# Redesigning a strand-rich minibinder against a universal stress protein

The target is a universal stress protein from Sandaracinus amylolyticus.

Target sequence: MYKHILAATDFSDLGDRALQKASELAIRLDAKLTFVHVMVSEESASPMYAQHEVRAHVKRLGERLPQHKDVQVELEVRVGDAPTEILAAAEAHDADLIVIATRGERGFAEWLLGSTAERVVRNARRDVLIVT

Starting binder, the first parent: DDDDLEIDFDVEIEVDGDDIEITARVRYRGRNVRLNIRKPIRSWLDEDGRTLNIKIRIRIDVDRRYDDGSRRKYVIRIIMRFRIELN

Modelled complex:
């Protein structure tokens, strides 16, 4: 069914569940898997500060690699606007499924769809799996 | 273990005359990757002529061997965008 699954996380508990769900699907479907984290672009932030954060986030994504070592995985850190970069990543990888959490770190209301998830769903032009 | 995915990453962006020079250095498991890009300032400008949009793309191919003899290959991609207003 799916050949390339892209999962995005903000490293919240829900975001990490999205990575785990995507990993489970990729294993069962023998699909390629991309993990994405988007750092928010700070227009005043220096390149040196951005470098430090990128290193930390690459390490954090690596800690979430699926146990199944045969899964074809890419780890991707992007700097920018989260929904914009998630959609760009899905396009660049020709992903046919995007997996994201319903909320980020800011929301605990079960009925509230976070702004990143909403924008991704509205603009994806591919299947999106929302993890609750 | 934290040491299993240690990556050192360094980016320098300089204005040199009419050009922008970008140097990125990545060190991973004794391997060094260096990217050097030099392009005219105008090639990075938005249509408004006052905003630079600098995009850096880095690919690192990882080939990791584990203590139990198993092996894992994967790709790390780093995509950074910097938006800098002139003036």
């Amino acid at each position: 069914m799916y050949k390339h699954i892209l999962a995005a996380t903000d490293f919240s508990d829900l975001g990490d569940r999205a990575l785990q769900k995507a990993s489970e699907l990729a294993i069962r479907l023998d699909a390629k898997l991309t993990f994405v984290h988007v750092m928010v672009s700070e227009e005043s932030a220096s390149p040196m500060y951005a470098q430090h954060e990128v290193r930390a986030h690459v390490k954090r994504l690596g800690e979430r690699l699926p146990q199944h070592k045969d899964v074809q995985v890419e780890l991707e850190v992007r700097v920018g606007d989260a929904p914009t970069e998630i959609l760009a990543a899905a396009e660049a990888h020709d992903a046919d499924l995007i997996v994201i959490a319903t909320r980020g770190e800011r929301g605990f209301a079960e009925w509230l769809l976070g702004s990143t998830a909403e924008r991704v769903v509205r603009n994806a032009r591919r299947d999106v799996l929302i993890v609750t | 273990d934290d040491d299993d995915l240690e990556i050192d990453f360094d980016v320098e962006i300089e204005v040199d005359g009419d050009d922008i020079e970008i140097t990125a250095r990545v060190r991973y498991r004794g391997r060094n990757v260096r990217l050097n890009i030099r392009k005219p300032i105008r090639s990075w400008l938005d249509e408004d002529g006052r905003t630079l949009n600098i995009k850096i793309r880095i690919r690192i191919d990882v080939d990791r061997r584990y203590d139990d003899g198993s092996r894992r290959k994967y790709v790390i991609r780093i995509i950074m965008r910097f938006r800098i207003e002139l003036n």

All structures and binding outcomes described here are computed, not measured, and only experiments could confirm them.

## D2F/D68L/F82T/R83M

Binding after D2F, D68L, F82T and R83M is predicted to be much weaker than in the parent, so the starting design stays. In the parent, loop residue D2 sits against the target's K59, with the target's E63 also close by, and D68 lightly meets K69. On strand 5, F82 rests on the target's P47 and A50, while R83 forms a salt bridge with E43. The variant has no dependable modelled placement, so its new contacts cannot be read. The set removes charged partners and a large hydrophobic side chain together, which probably hurts, but the harm cannot be assigned to any one change.

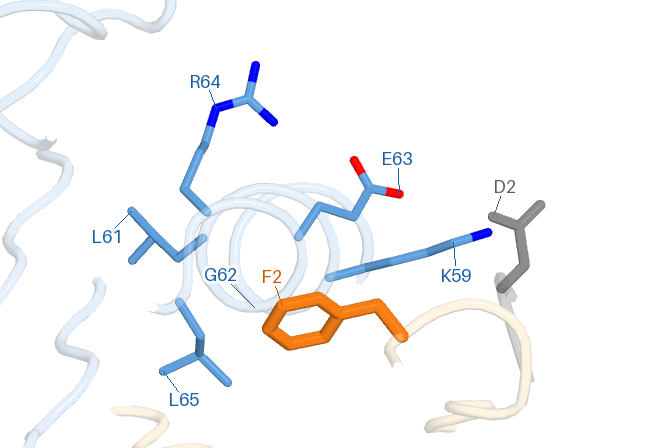
Close-up of D2F laid onto the earlier design's pose, with the old side chain in gray, the new one in orange and target residues including K59, G62 and E63 in blue. Here and below, any dashes link polar atoms that lie close in one sampled model; only those that persist from model to model count as bonds in the text.

## N36D

The binder is changed by N36D, on strand 3. What is predicted for binding is an enhancement, and D36 is carried into the new parent. Neither N36 nor D36 has a lasting contact with the target. The one shift seen at the interface is a small loss: the binder's F82 no longer rests on the target's A50. The contacts therefore do not explain the gain.

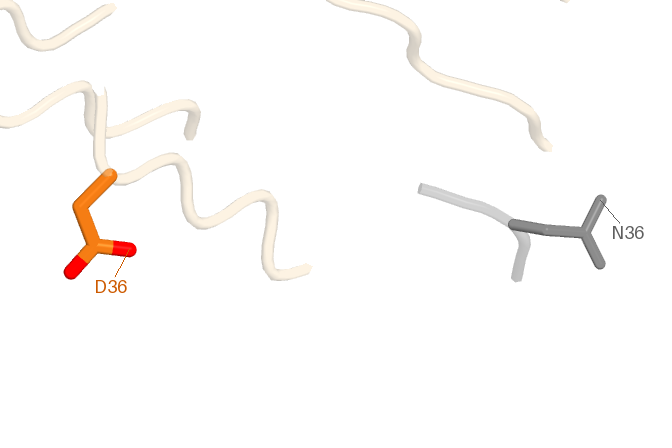
Close-up of N36D, with the old binder laid onto the new pose and no target residue near enough to be drawn.

## Y74R

The Y74R variant should bind the target much less tightly than the parent, according to the prediction, and Y74 is kept. This strand 5 tyrosine lies against the target's L65, V73 and L75, a hydrophobic patch. With R74 the model finds no reliable placement for the binder. The likely reason is that a charged side chain is a poor match for those three residues, where an aromatic ring fits well. As the only change made, Y74R bears the whole predicted loss.

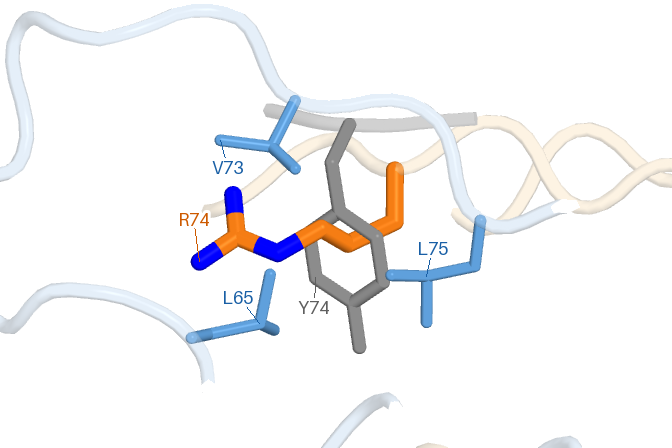
Close-up of Y74R, with target residues L65, V73 and L75.

## D10E/Y66D/R77D/M80Q

When introduced into this binder together, D10E, Y66D, R77D and M80Q are predicted to impair binding severely, and the parent stands. Before the changes, D10 hydrogen-bonds to the target's Q51, Y66 covers K69, and M80 lightly meets V54. R77 does more: it pairs its charge with the target's E74, lies along E76, and shares backbone hydrogen bonds with L75 and V77. The changed binder has no trustworthy pose. R77D would place a negative charge near the target's E74 and E76, a plausible source of repulsion, though the other three changes may contribute.

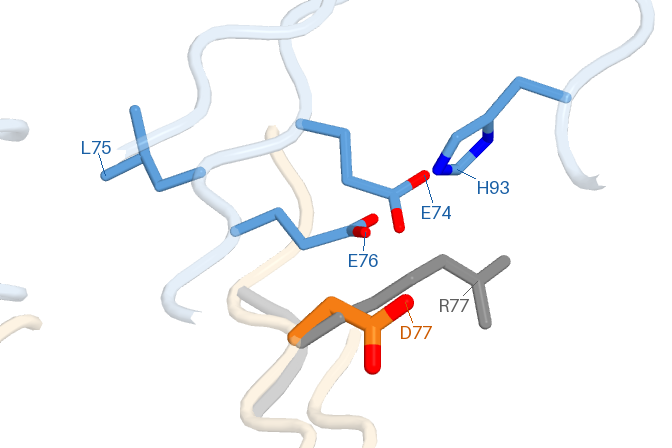
Close-up of R77D, with target residues E74, L75, E76 and H93.

## R72K/I79N

R72K/I79N vs. the parent: weaker, by prediction, so neither change is kept. R72 in the parent lies against the target's L65 and K69, and its side chain hydrogen-bonds to the backbone of P66 and H68. K72 retains only a slight touch on L65. At position 79, the backbone pairing with the target's V77 survives, while isoleucine's contact with R78 gives way to a hydrogen bond between N79 and E76. Elsewhere, F82 regains A50, but Y66 loses K69 and I76 loses L75. The lost arginine contacts probably matter, yet this pair alone cannot separate the two changes.

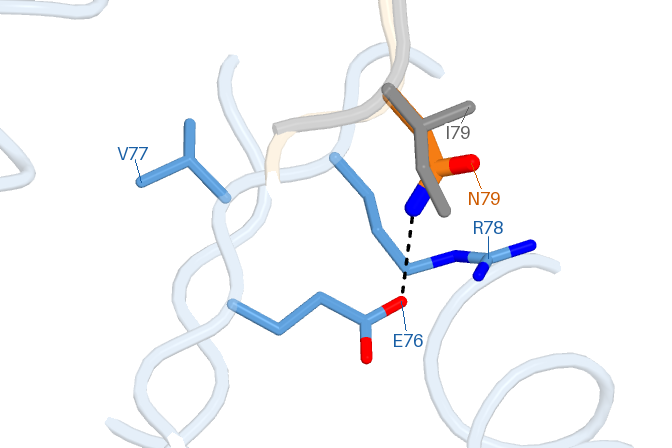
Close-up of I79N, with target residues E76, V77 and R78.

## Y66S

Binding after Y66S is predicted to be weaker, and Y66 remains in the parent. This strand 4 tyrosine lies over the target's K69; S66 has no lasting contact at all. The binder's R72 also loses its hydrogen bond to the backbone of H68, while V11 gains contact with P47. Serine is probably too small to replace the ring's coverage of the lysine. Here one change accounts for the result, including the disturbance at neighboring R72.

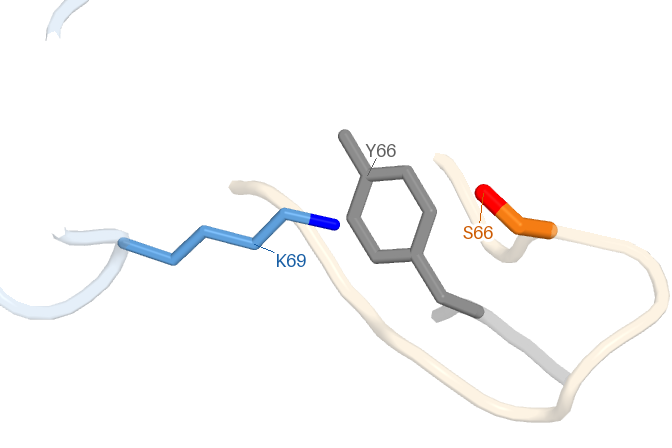
Close-up of Y66S, with target residue K69.

## R71N/R72V

The binder is changed by R71N and R72V. What is predicted for binding is a large impairment, and both arginines stay. R71 only grazes the target's K69, whereas R72 contacts L65 and K69 and hydrogen-bonds to the backbone of P66 and H68. The variant yields no dependable pose. Valine's side chain cannot form hydrogen bonds, so R72V plausibly costs more, but the paired changes leave that unproven.

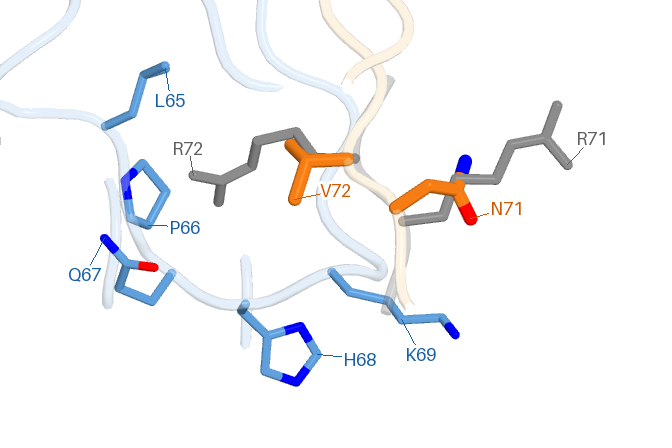
Close-up of R72V and R71N, with target residues L65, P66, Q67, H68 and K69.

## V11I/R72K/Y74M/V75A

The variant with V11I, R72K, Y74M and V75A should bind the target much less tightly than the parent, by prediction, and is set aside. This time the interface remains readable. I11 keeps its backbone hydrogen bond to the target's Q51 and adds contact with P47. A75 preserves the backbone pairing with V73 and L75 and the contact with E74. M74 still meets L65 and L75 but loses V73, and K72 touches P66 and K69 only lightly, without the arginine's hydrogen bonds. Gains appear elsewhere, including a salt bridge from the binder's D10 to the target's R55. They seem not to offset the losses, which fall at positions 72 and 74, though the result belongs to the whole set.

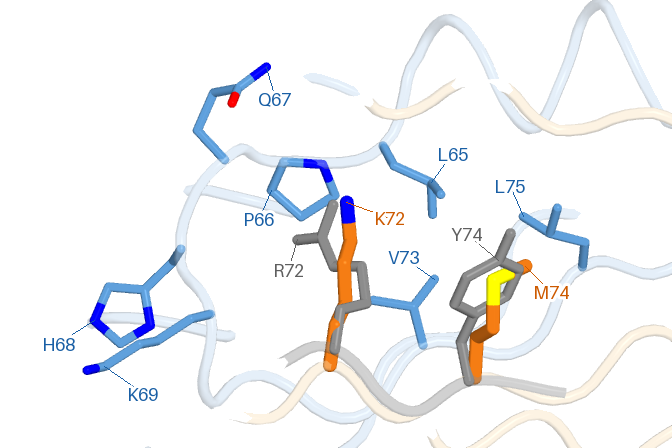
Close-up of R72K and Y74M, with target residues including L65, P66, H68, K69, V73 and L75.

## R72K

When introduced into this binder alone, R72K is predicted to impair binding severely, and R72 stays. The lysine keeps the positive charge but only brushes the target's L65. Gone are the contact with K69 and the hydrogen bonds to the backbone of P66 and H68. Y66 also loses its place over K69, while F82 gains A50. Positive charge by itself therefore appears insufficient here: arginine's larger, flatter end group offers more ways to hydrogen-bond than lysine's. This variant isolates a cost that the earlier combinations could only suggest.

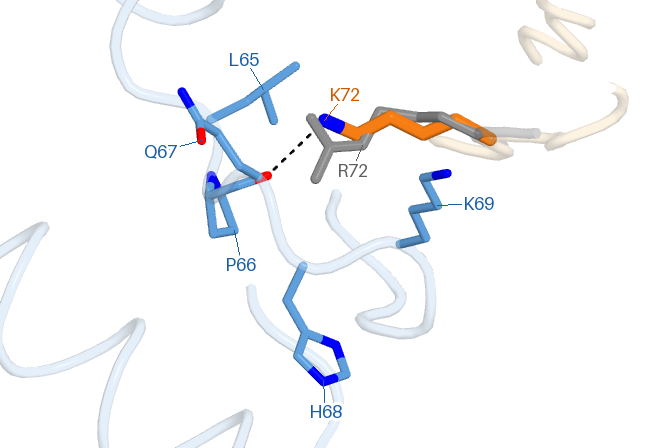
Close-up of R72K, with target residues L65, P66, Q67, H68 and K69.

## P40L/S43H

P40L/S43H vs. the parent: stronger, by prediction, and both changes are carried forward. Both positions are on strand 3, and neither has a lasting contact with the target before or after. What shifts is the hydrophobic contact made by other binder residues: F9 now reaches the target's V58, and F82 reaches A50. These additions fit the improvement, but how distant changes produce them is not shown, and the two cannot be credited separately.

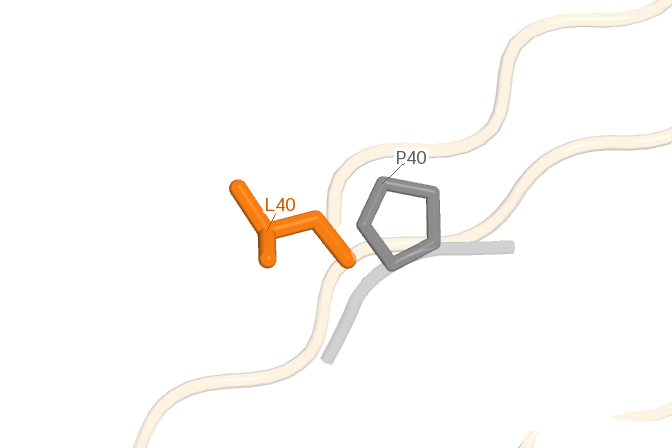
Close-up of P40L, with no target residue near enough to be drawn.

## R72Q/V75I/I79V/R81V

Binding after R72Q, V75I, I79V and R81V is predicted to be much weaker, so the parent is unchanged. Q72 saves the hydrogen bond to the backbone of the target's P66 but loses the one to H68, along with the contacts to L65 and K69. I75 behaves like V75. V79 gives up E76 and its backbone pairing with V79 of the target, keeping V77 and R78. R81 had been bridging to the target's E85 while crowding the like-charged R78; V81 does neither. Y66 also loses K69. Glutamine's lack of charge and shorter reach may explain part of the drop, but four changes share it.

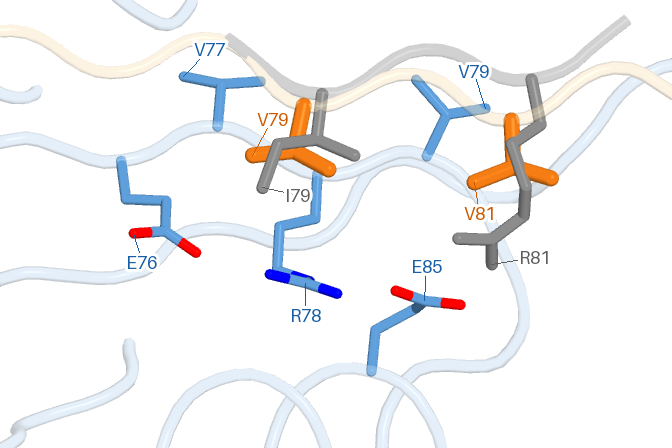
Close-up of I79V and R81V, with target residues E76, V77, R78, V79 and E85.

## I13V/R71Q/R81I/R83Y

The binder is changed by I13V, R71Q, R81I and R83Y. What is predicted for binding is a large impairment, and none is kept. In the parent, I13 rests on the target's P47, R71 skims K69, R81 pairs with E85 although R78 is near, and R83 lightly meets E43. No reliable pose emerges for the variant. Three positive charges disappear at once, two of them near acidic target residues, which is a reasonable suspect but not an isolated cause.

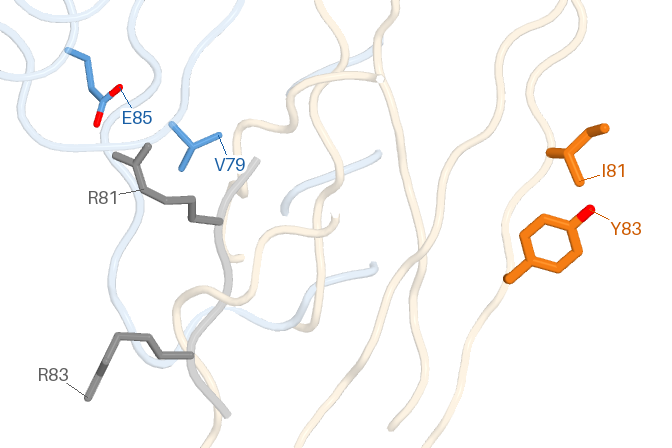
Close-up of R81I and R83Y laid onto the earlier design's pose, with target residues V79 and E85.

## I76E

The I76E variant should bind the target much less tightly than the parent, by prediction, and I76 is retained. The isoleucine lies against the target's V58 and L75. The binder's new E76 still touches both and even gains a salt bridge with the target's R55, while S70 gains a hydrogen bond to K69. F9, however, loses V58. The probable lesson is that holding a charge against hydrophobic V58 and L75 costs more than the new salt bridge returns.

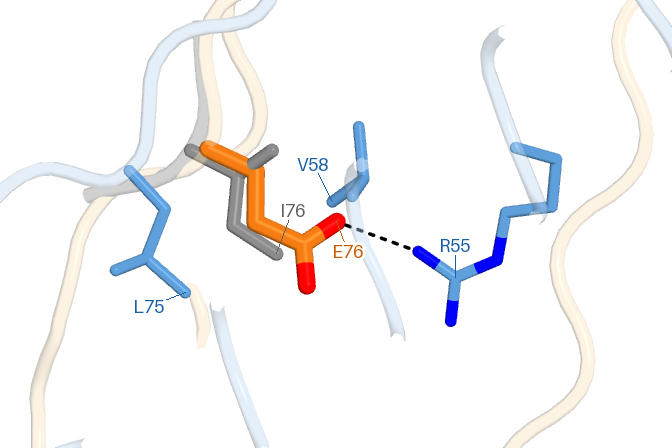
Close-up of I76E, with target residues R55, V58 and L75.

## R31N/I37V/K55E/M80G

When introduced into this binder together, R31N, I37V, K55E and M80G are predicted to improve binding, and all four enter the parent. Only position 80 meets the target: M80 rests on V54, whereas G80 just grazes V79. Other binder residues gain hydrophobic contact, with V11 and I54 reaching the target's P47 and I13 reaching M48. R77 loses H93. The smaller residue at 80 may let neighboring parts settle closer, but the other three changes could equally be responsible.

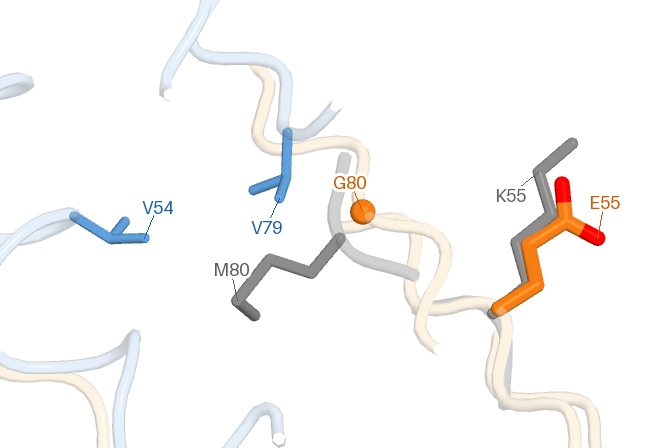
Close-up of M80G and K55E, with target residues V54 and V79.

## F9L/I78E

F9L/I78E vs. the parent: much weaker, by prediction, and both original residues stay. F9 covers the target's V54, R55 and V58; L9 contacts Q51 instead. E78 still lies against V54 and V58, as I78 does, but now brings a charge to hydrophobic neighbors. V11 loses both P47 and its backbone hydrogen bond to Q51, and I54 loses P47. The misplaced charge probably contributes, as does the smaller side chain at position 9, but their shares are unknown.

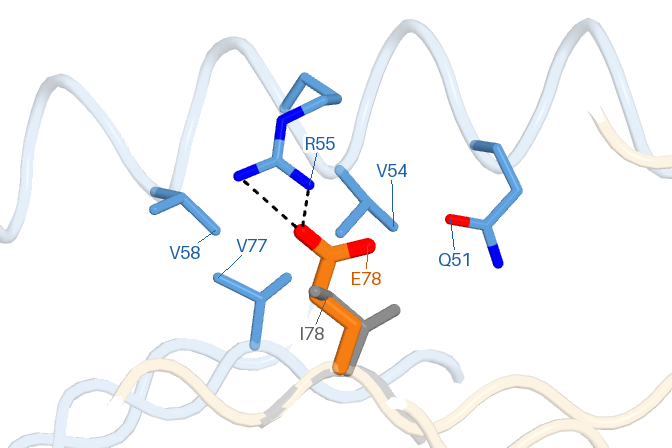
Close-up of I78E, with target residues Q51, V54, R55, V58 and V77.

## V11L/I13R

Binding after V11L and I13R is predicted to be weaker, and the parent holds. L11 keeps the backbone hydrogen bond to the target's Q51 but loses P47. I13 had been resting on P47 and M48; R13 has no lasting contact. I54 and I56 also come away from P47, although D8 gains R55. A charged arginine is an unlikely partner for P47 and M48, which fits the result, while V11L may add to the loss.

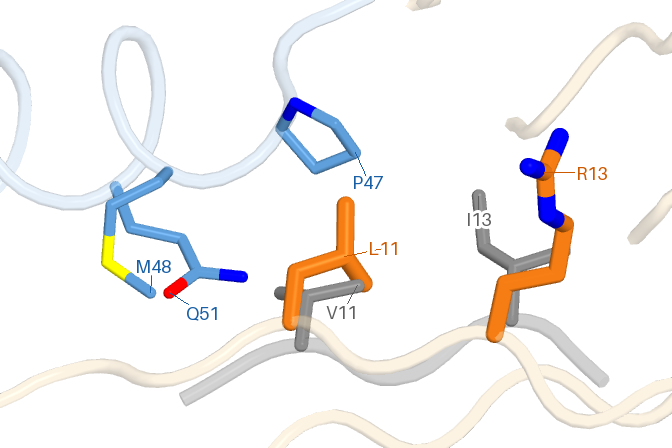
Close-up of V11L and I13R, with target residues P47, M48 and Q51.

## D10E/I79V

The binder is changed by D10E and I79V. What is predicted for binding is no clear net effect, so the parent is kept. E10 grazes the target's Q51 much as D10 does. V79 preserves the backbone pairing with the target's V77 and V79 and the contact with R78, losing only E76. A slightly smaller hydrophobic residue appears tolerable at position 79 when that pairing remains, at least alongside D10E.

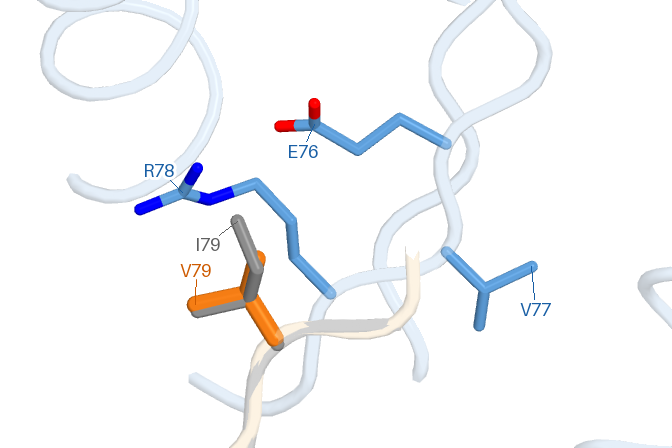
Close-up of I79V, with target residues E76, V77 and R78.

## I78L/G80N

The I78L/G80N variant should bind the target less tightly than the parent, by prediction, and neither change is kept. L78 holds V54 but trades V58 for V77. N80 sits more firmly against the target's V79 than G80 does. Meanwhile, V11 exchanges P47 for Q51, I13 loses M48, and I54 loses P47. Even a change between two hydrophobic residues of similar size may disrupt the fit here, though asparagine at 80 could be the cause instead.

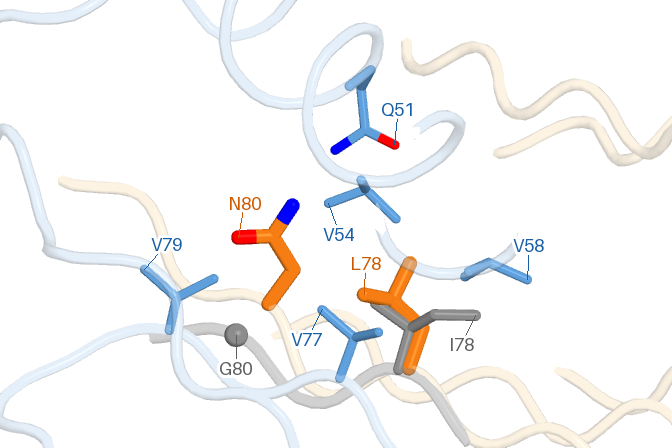
Close-up of I78L and G80N, with target residues Q51, V54, V58, V77 and V79.

## F9W

When introduced into this binder, F9W is predicted to impair binding, and F9 remains. W9 stays against the target's V54 but loses R55 and V58, while the binder's D8 gains R55. Tryptophan is aromatic and larger, yet it covers less of this surface, so the site probably favors phenylalanine's size. With no other change present, the predicted loss belongs to F9W.

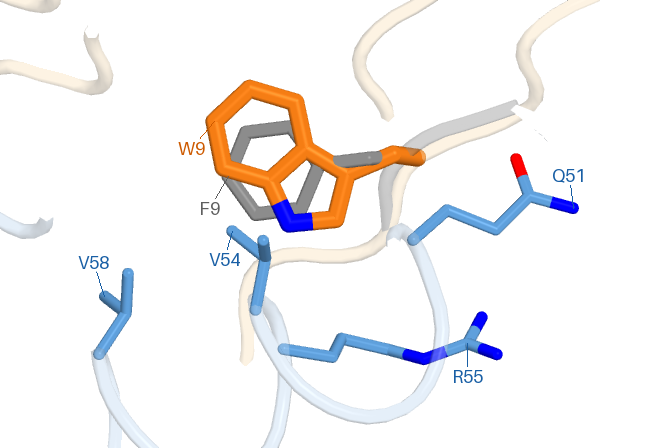
Close-up of F9W, with target residues Q51, V54, R55 and V58.

## The final design

Final binder: DDDDLEIDFDVEIEVDGDDIEITARVRYRGNNVRLDVRKLIRHWLDEDGRTLNIEIRIRIDVDRRYDDGSRRKYVIRIIGRFRIELN

The best design carries N36D, P40L/S43H and R31N/I37V/K55E/M80G, and is predicted to bind much more strongly than the starting design.

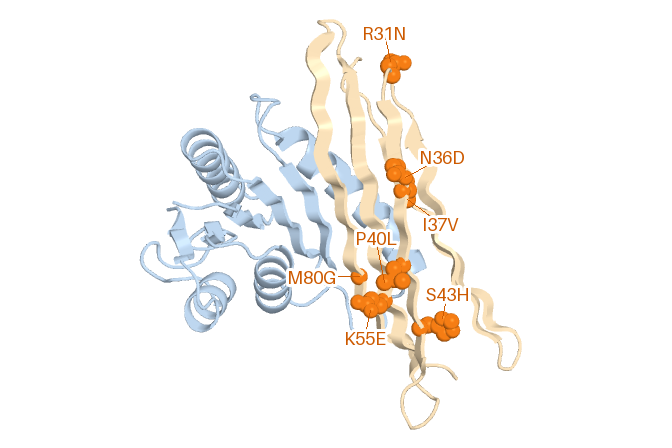
The whole final complex, with the target in pale blue, the binder in pale orange and the side chains that differ from the start as orange spheres.

## What this target wants from a binder

The predictions favor a strand 5 that pairs along the target's V73 to V79 stretch through the backbone of V75, R77 and I79. Arginine at 72 is the clearest requirement: it holds L65 and K69 and hydrogen-bonds to the backbone of P66 and H68. Lysine alone is much worse, and variants containing glutamine or valine there also lose. Nearby, aromatic Y74 suits L65, V73 and L75, and Y66 covers K69.

The patch formed by the target's V54, V58 and L75 favors hydrophobic F9, I76 and I78. Phenylalanine looks better than tryptophan at 9, and I76E shows the cost of a charge at 76. The losses with F9L, I78E and I78L point the same way, but each came with another change. V11, I13, I54, I56 and F82 provide hydrophobic contact around P47, where I13R is a doubtful choice.

Charge belongs at the edges. The binder's E6 and D8 pair with the target's R55 in the final model, and R77 pairs with E74; an acid at 77 is best avoided, although R77D was tried only in a group. Position 79 seems to accept valine, and glycine at 80 is compatible with the best design.

Finally, the predicted gains came from sets of changes mostly away from the target, while the contact residues at 9, 66, 72, 74, 76 and 78 stayed as they were. The contacts do not fully explain those gains, so they argue for exploring the binder's supporting positions, not for a fixed rule about which residues to place there.